The target is a DUF596 domain-containing protein from Pseudomonas.

Target sequence: MNTINDDLYNLILESAYGFDTGSLWLSILNEFPDESLDNRKEIFLDVMSRLLKEGKARLALQVYLEGSTDDQINQFRDAWPQWDDIDEDTFWVRKDGVACTPGGLVWVYENGAEVWT

Starting antibody Fv, with heavy chain (HC) and light chain (LC) each numbered sequentially: VH: DVQLQESGPSLVKPSQTLSLTCSVTGDSKRIFFWSWIRKFPGNRLEYMGFVRSKRYTIYNPSLKSRISITRDTSKNQYYLDLNSVTTEDTATYYCANAKLDYWGQGTLVTVSA VL: DIVLTQSPATLSVTPGNSVSLSCRASQSVNNALHWYQQKSHESPRLLIKYASILESGIPSRFSGSGSGTDFTLSINSVETEDFGMYFCQQLQSFPYTFGGGTKLEIK

All structures and binding outcomes described here are computed predictions, not measurements.

The first trial puts lysine in place of HC Arg55, and the variant ranks about level with the starting design, which remains the incumbent. The arginine, in CDR-H2, forms a salt bridge with target Asp87, whereas the lysine makes a backbone hydrogen bond to target Asp89. That salt bridge appears dispensable when another polar contact to the same acidic loop is available.

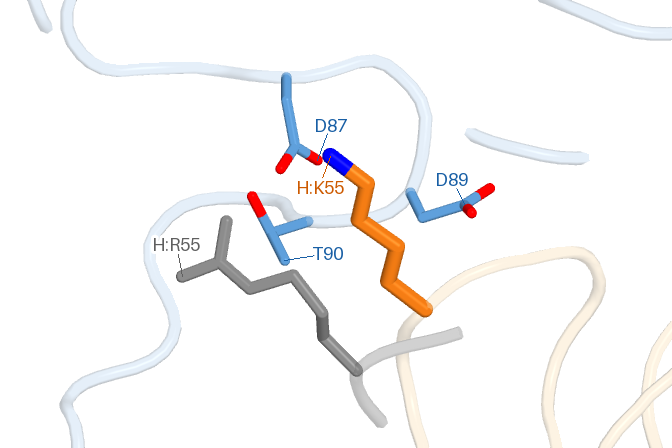
Lysine in place of HC Arg55 near target Asp87, Asp89 and Thr90, with the old side chain gray, the new one orange and target residues blue. Dashes in these pictures mark polar contacts in a single prediction; a bond that most other predictions lack is treated as absent in the text.

The second trial combines leucine in place of HC Arg52 with asparagine in place of both HC Ser53 and HC Tyr56. It ranks far lower, and the model cannot place the variant reliably. In the incumbent, HC Arg52 pairs with target Asp20, hydrogen bonds to Ser23 and lies against Gly22 and Leu26. HC Ser53 bonds to the backbone of target Asp89, while HC Tyr56 only grazes Asp20. Leucine cannot supply the arginine's polar contacts, a plausible cause, although the mutations are not separated.

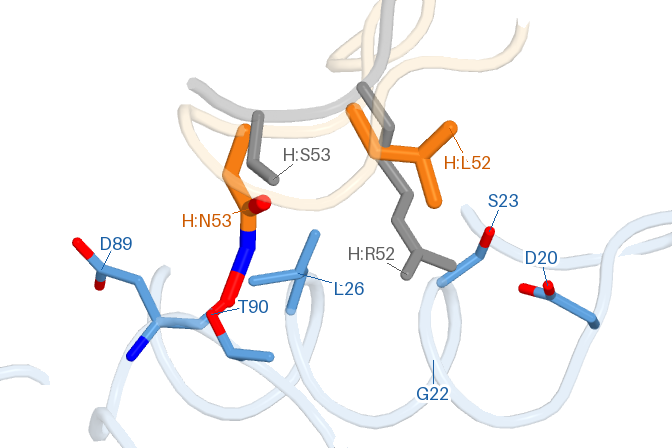
Leucine in place of HC Arg52 and asparagine in place of HC Ser53, with target Asp20, Ser23, Leu26 and Asp89.

Serine in place of LC Tyr50 is predicted to impair binding severely. The tyrosine, in CDR-L2, rests on the target strand residues Tyr109 and Val115 and makes a backbone hydrogen bond to Asn111. With serine, no dependable binding mode emerges, which suggests that this hydrophobic patch needs a large side chain to cover it.

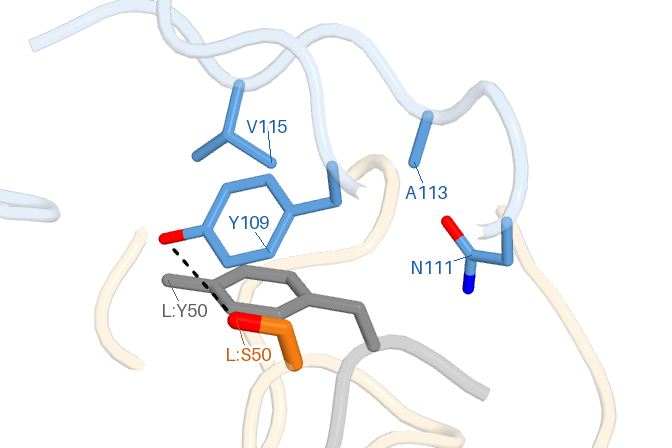
Serine in place of LC Tyr50, with target Tyr109, Asn111, Ala113 and Val115.

The next trial introduces leucine in place of HC Phe33, tyrosine in place of HC Arg52 and serine in place of HC Tyr56. This variant underperforms badly in silico, and its position on the target is uncertain. It gives up the CDR-H1 ring that contacts target Phe19 and Ser23, along with the charge that pairs with Asp20. Either loss could matter, and the share of each mutation is unknown.

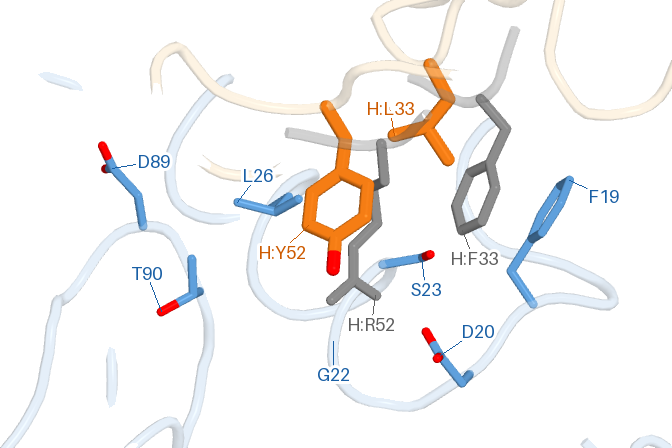
Tyrosine in place of HC Arg52 and leucine in place of HC Phe33, with target Phe19, Asp20, Ser23 and Leu26.

With tyrosine in place of HC Arg55 and asparagine in place of HC Tyr56, the design ranks lower and again lacks a reliable pose. Tyrosine cannot form the salt bridge to target Asp87, but the lysine variant also lacks it, at no apparent cost. A bulky ring may suit the acidic loop poorly, or HC Tyr56 may matter more than its faint contact with target Asp20 implies.

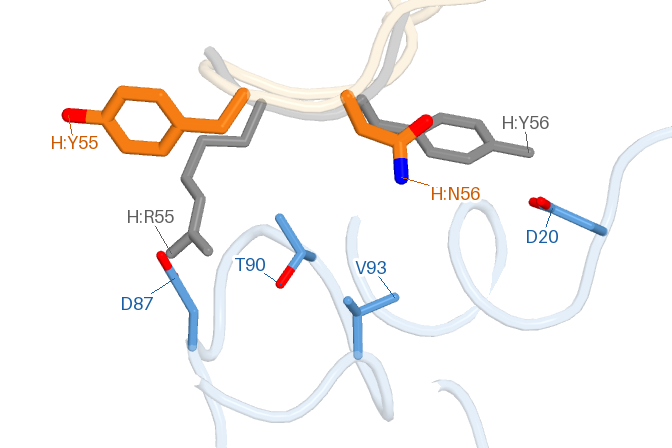
Tyrosine in place of HC Arg55 and asparagine in place of HC Tyr56, overlaid on the earlier pose, with target Asp20, Asp87 and Thr90.

Leucine in place of LC Asn31 is predicted to improve binding, and the variant becomes the incumbent. This CDR-L1 position touches target Ala113 both before and after the mutation. Since the partner is unchanged, the gain probably reflects a better match between an aliphatic side chain and the alanine's methyl group than a short polar amide offers.

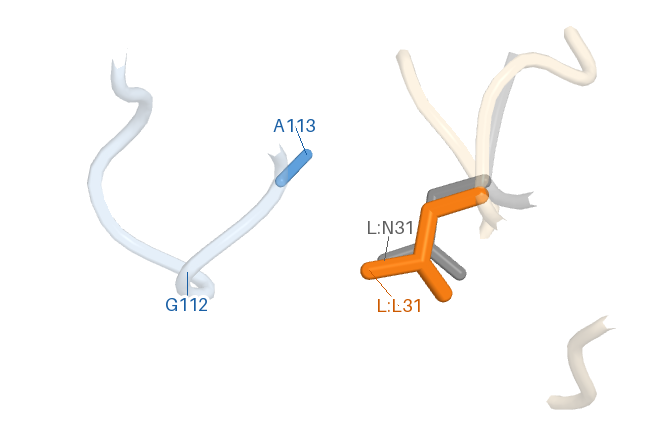
Leucine in place of LC Asn31, with target Gly112 and Ala113.

Lysine in place of the new LC Leu31 leaves the ranking essentially unchanged, so leucine is retained. The lysine keeps the contact with target Ala113 and adds a hydrogen bond to the Asn111 backbone. Its long hydrocarbon stem may stand in for leucine, with the added bond bringing no net benefit.

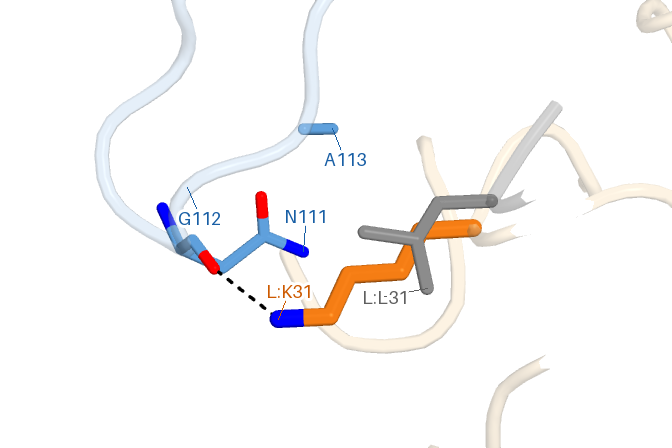
Lysine in place of LC Leu31, with target Asn111, Gly112 and Ala113.

A trial pairing glutamate in place of HC Arg55 with tyrosine in place of LC Ile53 ranks far below the incumbent. No trustworthy complex is obtained. The arginine now forms salt bridges with target Asp87 and Asp89, which would be expected to repel a glutamate. The isoleucine sits against target Tyr109, Glu110 and Asn111, where a tyrosine may be too large. Either mutation could account for the drop.

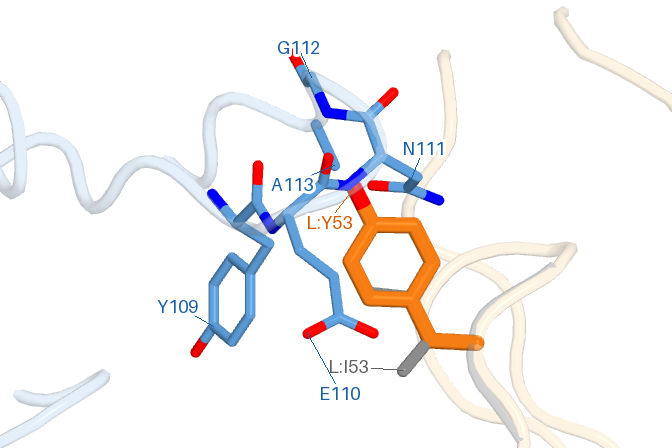
Tyrosine in place of LC Ile53, overlaid on the earlier pose, with target Tyr109, Glu110 and Asn111.

Glycine in place of HC Arg30 underperforms in silico. The arginine reaches from CDR-H1 to the target's helices, lying along Leu11 and Ser15 and forming a salt bridge with Glu31. Glycine only brushes this surface. New contacts appear elsewhere, from HC Phe33 and HC Ser53 to target Leu26 and from HC Arg52 to target Ser23, but they apparently do not compensate for the lost reach and charge.

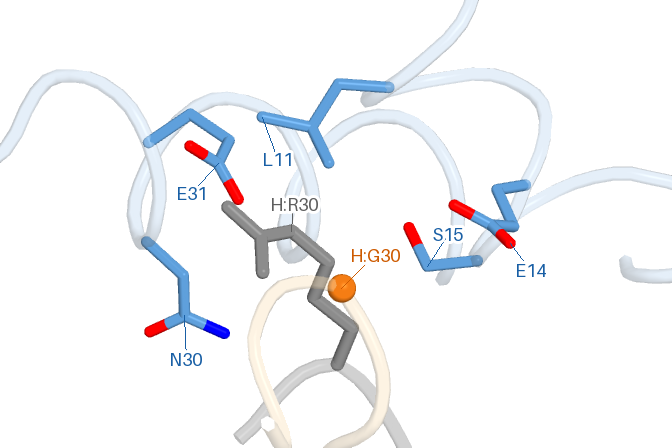
Glycine in place of HC Arg30, with target Leu11, Glu14, Ser15 and Glu31.

Histidine in place of LC Ser52 is predicted to impair binding. Both residues hydrogen bond to target Asn111, so the contacts do not explain the decline. The larger ring may simply be harder to accommodate beside this loop.

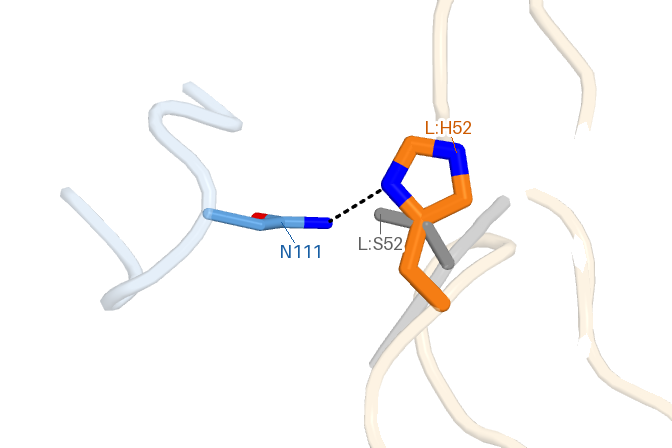
Histidine in place of LC Ser52, with target Asn111.

Leucine in place of HC Phe32 outperforms the incumbent in silico and is carried forward. The phenylalanine contacts target Ser15, Leu26, Ser27 and Asn30; the leucine keeps Ser15 and Leu26 and exchanges the others for Ser23. Meanwhile HC Lys99, in CDR-H3, gains a hydrogen bond to the backbone of target Tyr17. The smaller side chain may let the heavy chain settle more comfortably against the helices.

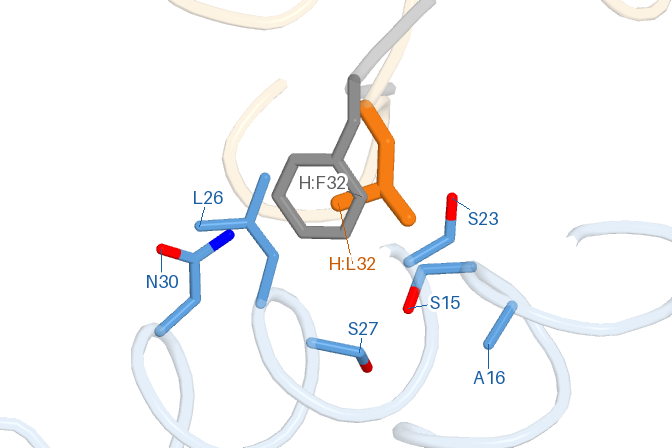
Leucine in place of HC Phe32, with target Ser15, Ser23, Leu26, Ser27 and Asn30.

The following trial places histidine in place of HC Arg55, phenylalanine in place of LC Tyr50 and asparagine in place of LC Ser52. Predicted binding holds about steady, and the incumbent stays. The histidine trades the salt bridge with target Asp87 for a backbone hydrogen bond to Asp89, much as lysine does. The phenylalanine preserves the tyrosine's contacts with target Tyr109, Asn111, Ala113 and Val115, suggesting that the ring matters more than the hydroxyl. The asparagine still bonds to target Asn111 and also packs against it, while LC Ile53 loses touch with target Tyr109. Small opposing effects could be cancelling.

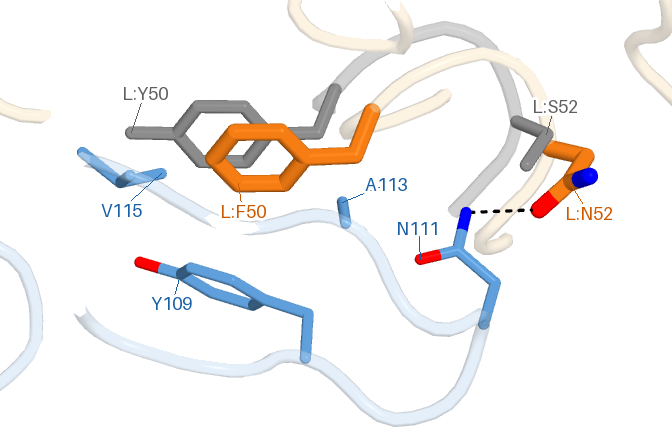
Phenylalanine in place of LC Tyr50 and asparagine in place of LC Ser52, with target Tyr109, Asn111, Ala113 and Val115.

Histidine in place of HC Phe33, threonine in place of LC Ala51 and leucine in place of LC Ile53 together rank higher, and all three pass into the incumbent. The histidine keeps a ring against target Phe19 and adds a hydrogen bond to Ser23, which phenylalanine's side chain cannot make. LC Leu53 meets the same target residues as the isoleucine, and LC position 51 has no persistent contact in either form. Nearby, HC Arg30 picks up target Glu14, HC Leu32 picks up Ser27 and HC Arg52 picks up Gly22. The new hydrogen bond is an attractive explanation, but no variant tests it alone.

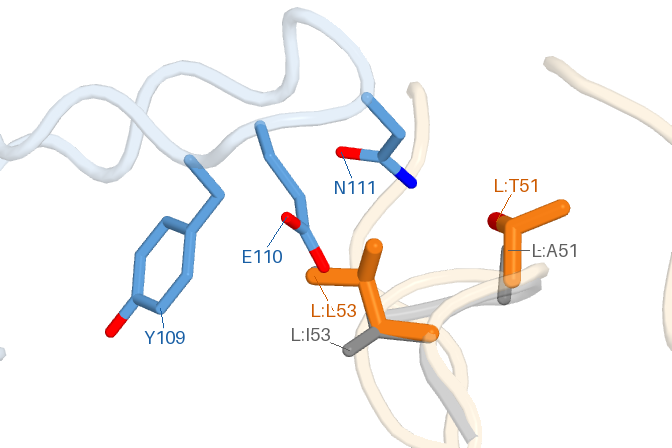
Leucine in place of LC Ile53 and threonine in place of LC Ala51, with target Tyr109, Glu110 and Asn111.

Serine in place of HC Arg55 ranks on a par with the incumbent and is not adopted. A hydrogen bond to target Asp89 replaces the arginine's salt bridge and packing with that residue. The position thus seems to accept a polar partner for the acidic loop without requiring a positive charge.

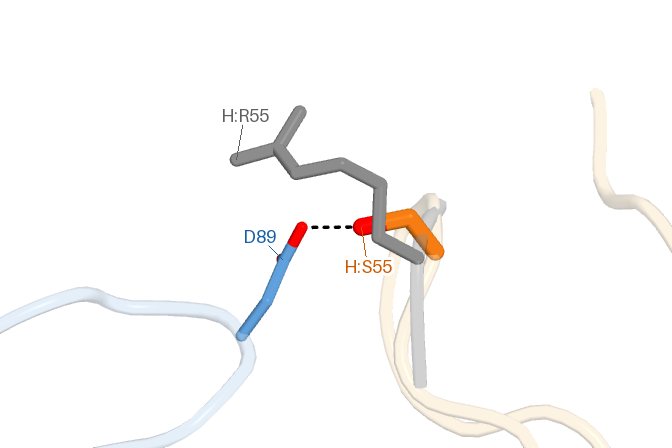
Serine in place of HC Arg55, with target Asp89.

Phenylalanine in place of each of HC Arg52, HC Arg55 and LC Tyr50 is predicted to impair binding sharply. HC Phe52 touches target Ser23 and Leu26 but forfeits the salt bridge to Asp20 and the hydrogen bonds to Ser23 and the Asp89 backbone. HC Phe55 leaves target Asp89 for Thr90. Also lost are a salt bridge from HC Lys29 to target Glu31, the contact of HC Leu32 with target Ser23 and a hydrogen bond from HC Ser53 to target Asp89. LC Phe50 keeps its contacts and was tolerated in an earlier combination, so the likelier cause is the pair of nonpolar rings facing the target's aspartates.

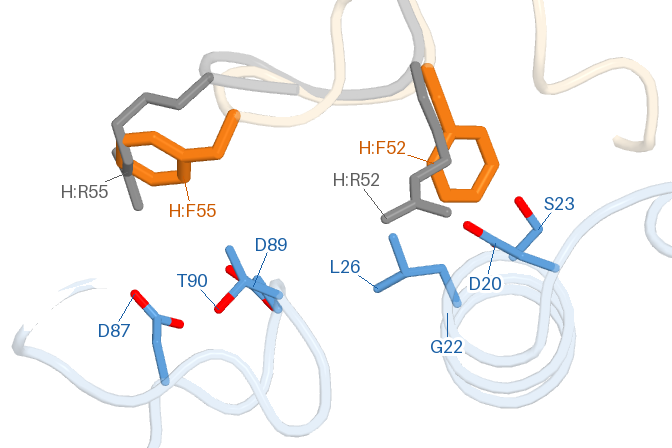
Phenylalanine in place of HC Arg52 and HC Arg55, with target Asp20, Ser23, Leu26, Asp89 and Thr90.

With phenylalanine in place of LC Leu53, the design ranks far lower. The ring still meets target Tyr109, Glu110 and Asn111, but LC Tyr50 loses target Ala113 and LC Leu31 gains target Asn111. These shifts are modest for so large a drop, though they hint that the extra bulk displaces the light chain. That reading also fits the earlier variant carrying tyrosine here.

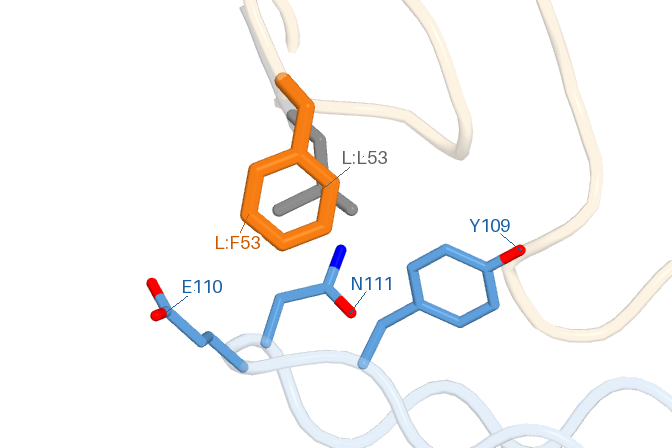
Phenylalanine in place of LC Leu53, with target Tyr109, Glu110 and Asn111.

Glutamate in place of HC Asp101, together with leucine in place of LC Ala32, outperforms the incumbent in silico, and both mutations are kept. Neither acidic residue in CDR-H3 contacts the target consistently. The leucine lightly touches target Ala113, Glu114 and Val115, where the alanine had no lasting contact. LC Tyr50 gains a hydrogen bond to target Tyr109, and HC Leu32 loses target Ser23. Fuller coverage of the strand may help, but the gain cannot be assigned to either mutation.

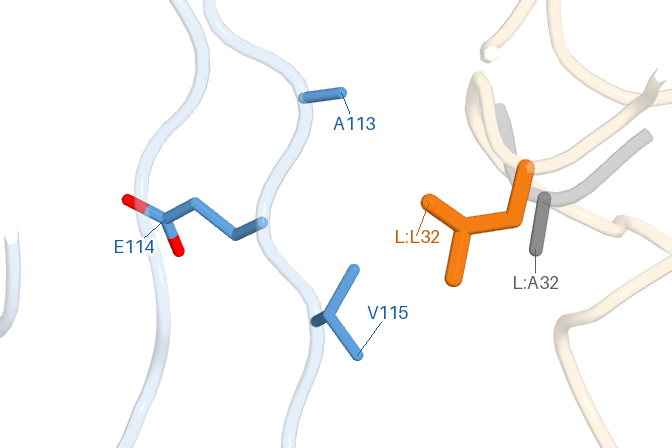
Leucine in place of LC Ala32, with target Ala113, Glu114 and Val115.

This last variant is the best overall, ranking far above the starting design with a confidently predicted interface. It carries the new residues HC Leu32, His33 and Glu101 and LC Leu31, Leu32, Thr51 and Leu53.

Final design: VH: DVQLQESGPSLVKPSQTLSLTCSVTGDSKRILHWSWIRKFPGNRLEYMGFVRSKRYTIYNPSLKSRISITRDTSKNQYYLDLNSVTTEDTATYYCANAKLEYWGQGTLVTVSA VL: DIVLTQSPATLSVTPGNSVSLSCRASQSVNLLLHWYQQKSHESPRLLIKYTSLLESGIPSRFSGSGSGTDFTLSINSVETEDFGMYFCQQLQSFPYTFGGGTKLEIK

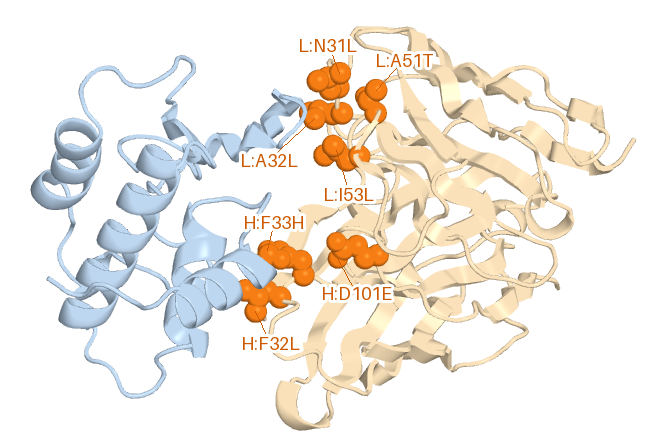
The final complex, with the target pale blue, the binder pale orange and side chains that differ from the start shown as orange spheres.

On the heavy chain, the predictions favor positive and polar groups facing the target's acidic residues, with compact packing between them. HC Arg30 pairs with target Glu31, and HC Arg52 engages target Asp20, Ser23 and Asp89, supported by HC Ser53 and HC Tyr56. Every variant lacking HC Arg52 ranks far lower, though each carries other mutations. HC position 55 tolerates arginine, lysine, serine and probably histidine. Leucine at HC position 32 suits the helical surface around target Leu26, while HC His33, Ala98 and Lys99 surround target Phe19.

On the light chain, the predictions favor covering the target from Tyr109 to Val115 with an aromatic ring at position 50, an aliphatic stretch at 31, a small hydrogen-bonding residue at 52, leucine or isoleucine at 53 and possibly leucine at 32. They disfavor glycine at HC position 30, serine at LC position 50, histidine at LC position 52 and aromatic bulk at LC position 53. On evidence from combined mutations only, they also argue against replacing HC Arg52 and against glutamate, phenylalanine or tyrosine at HC position 55.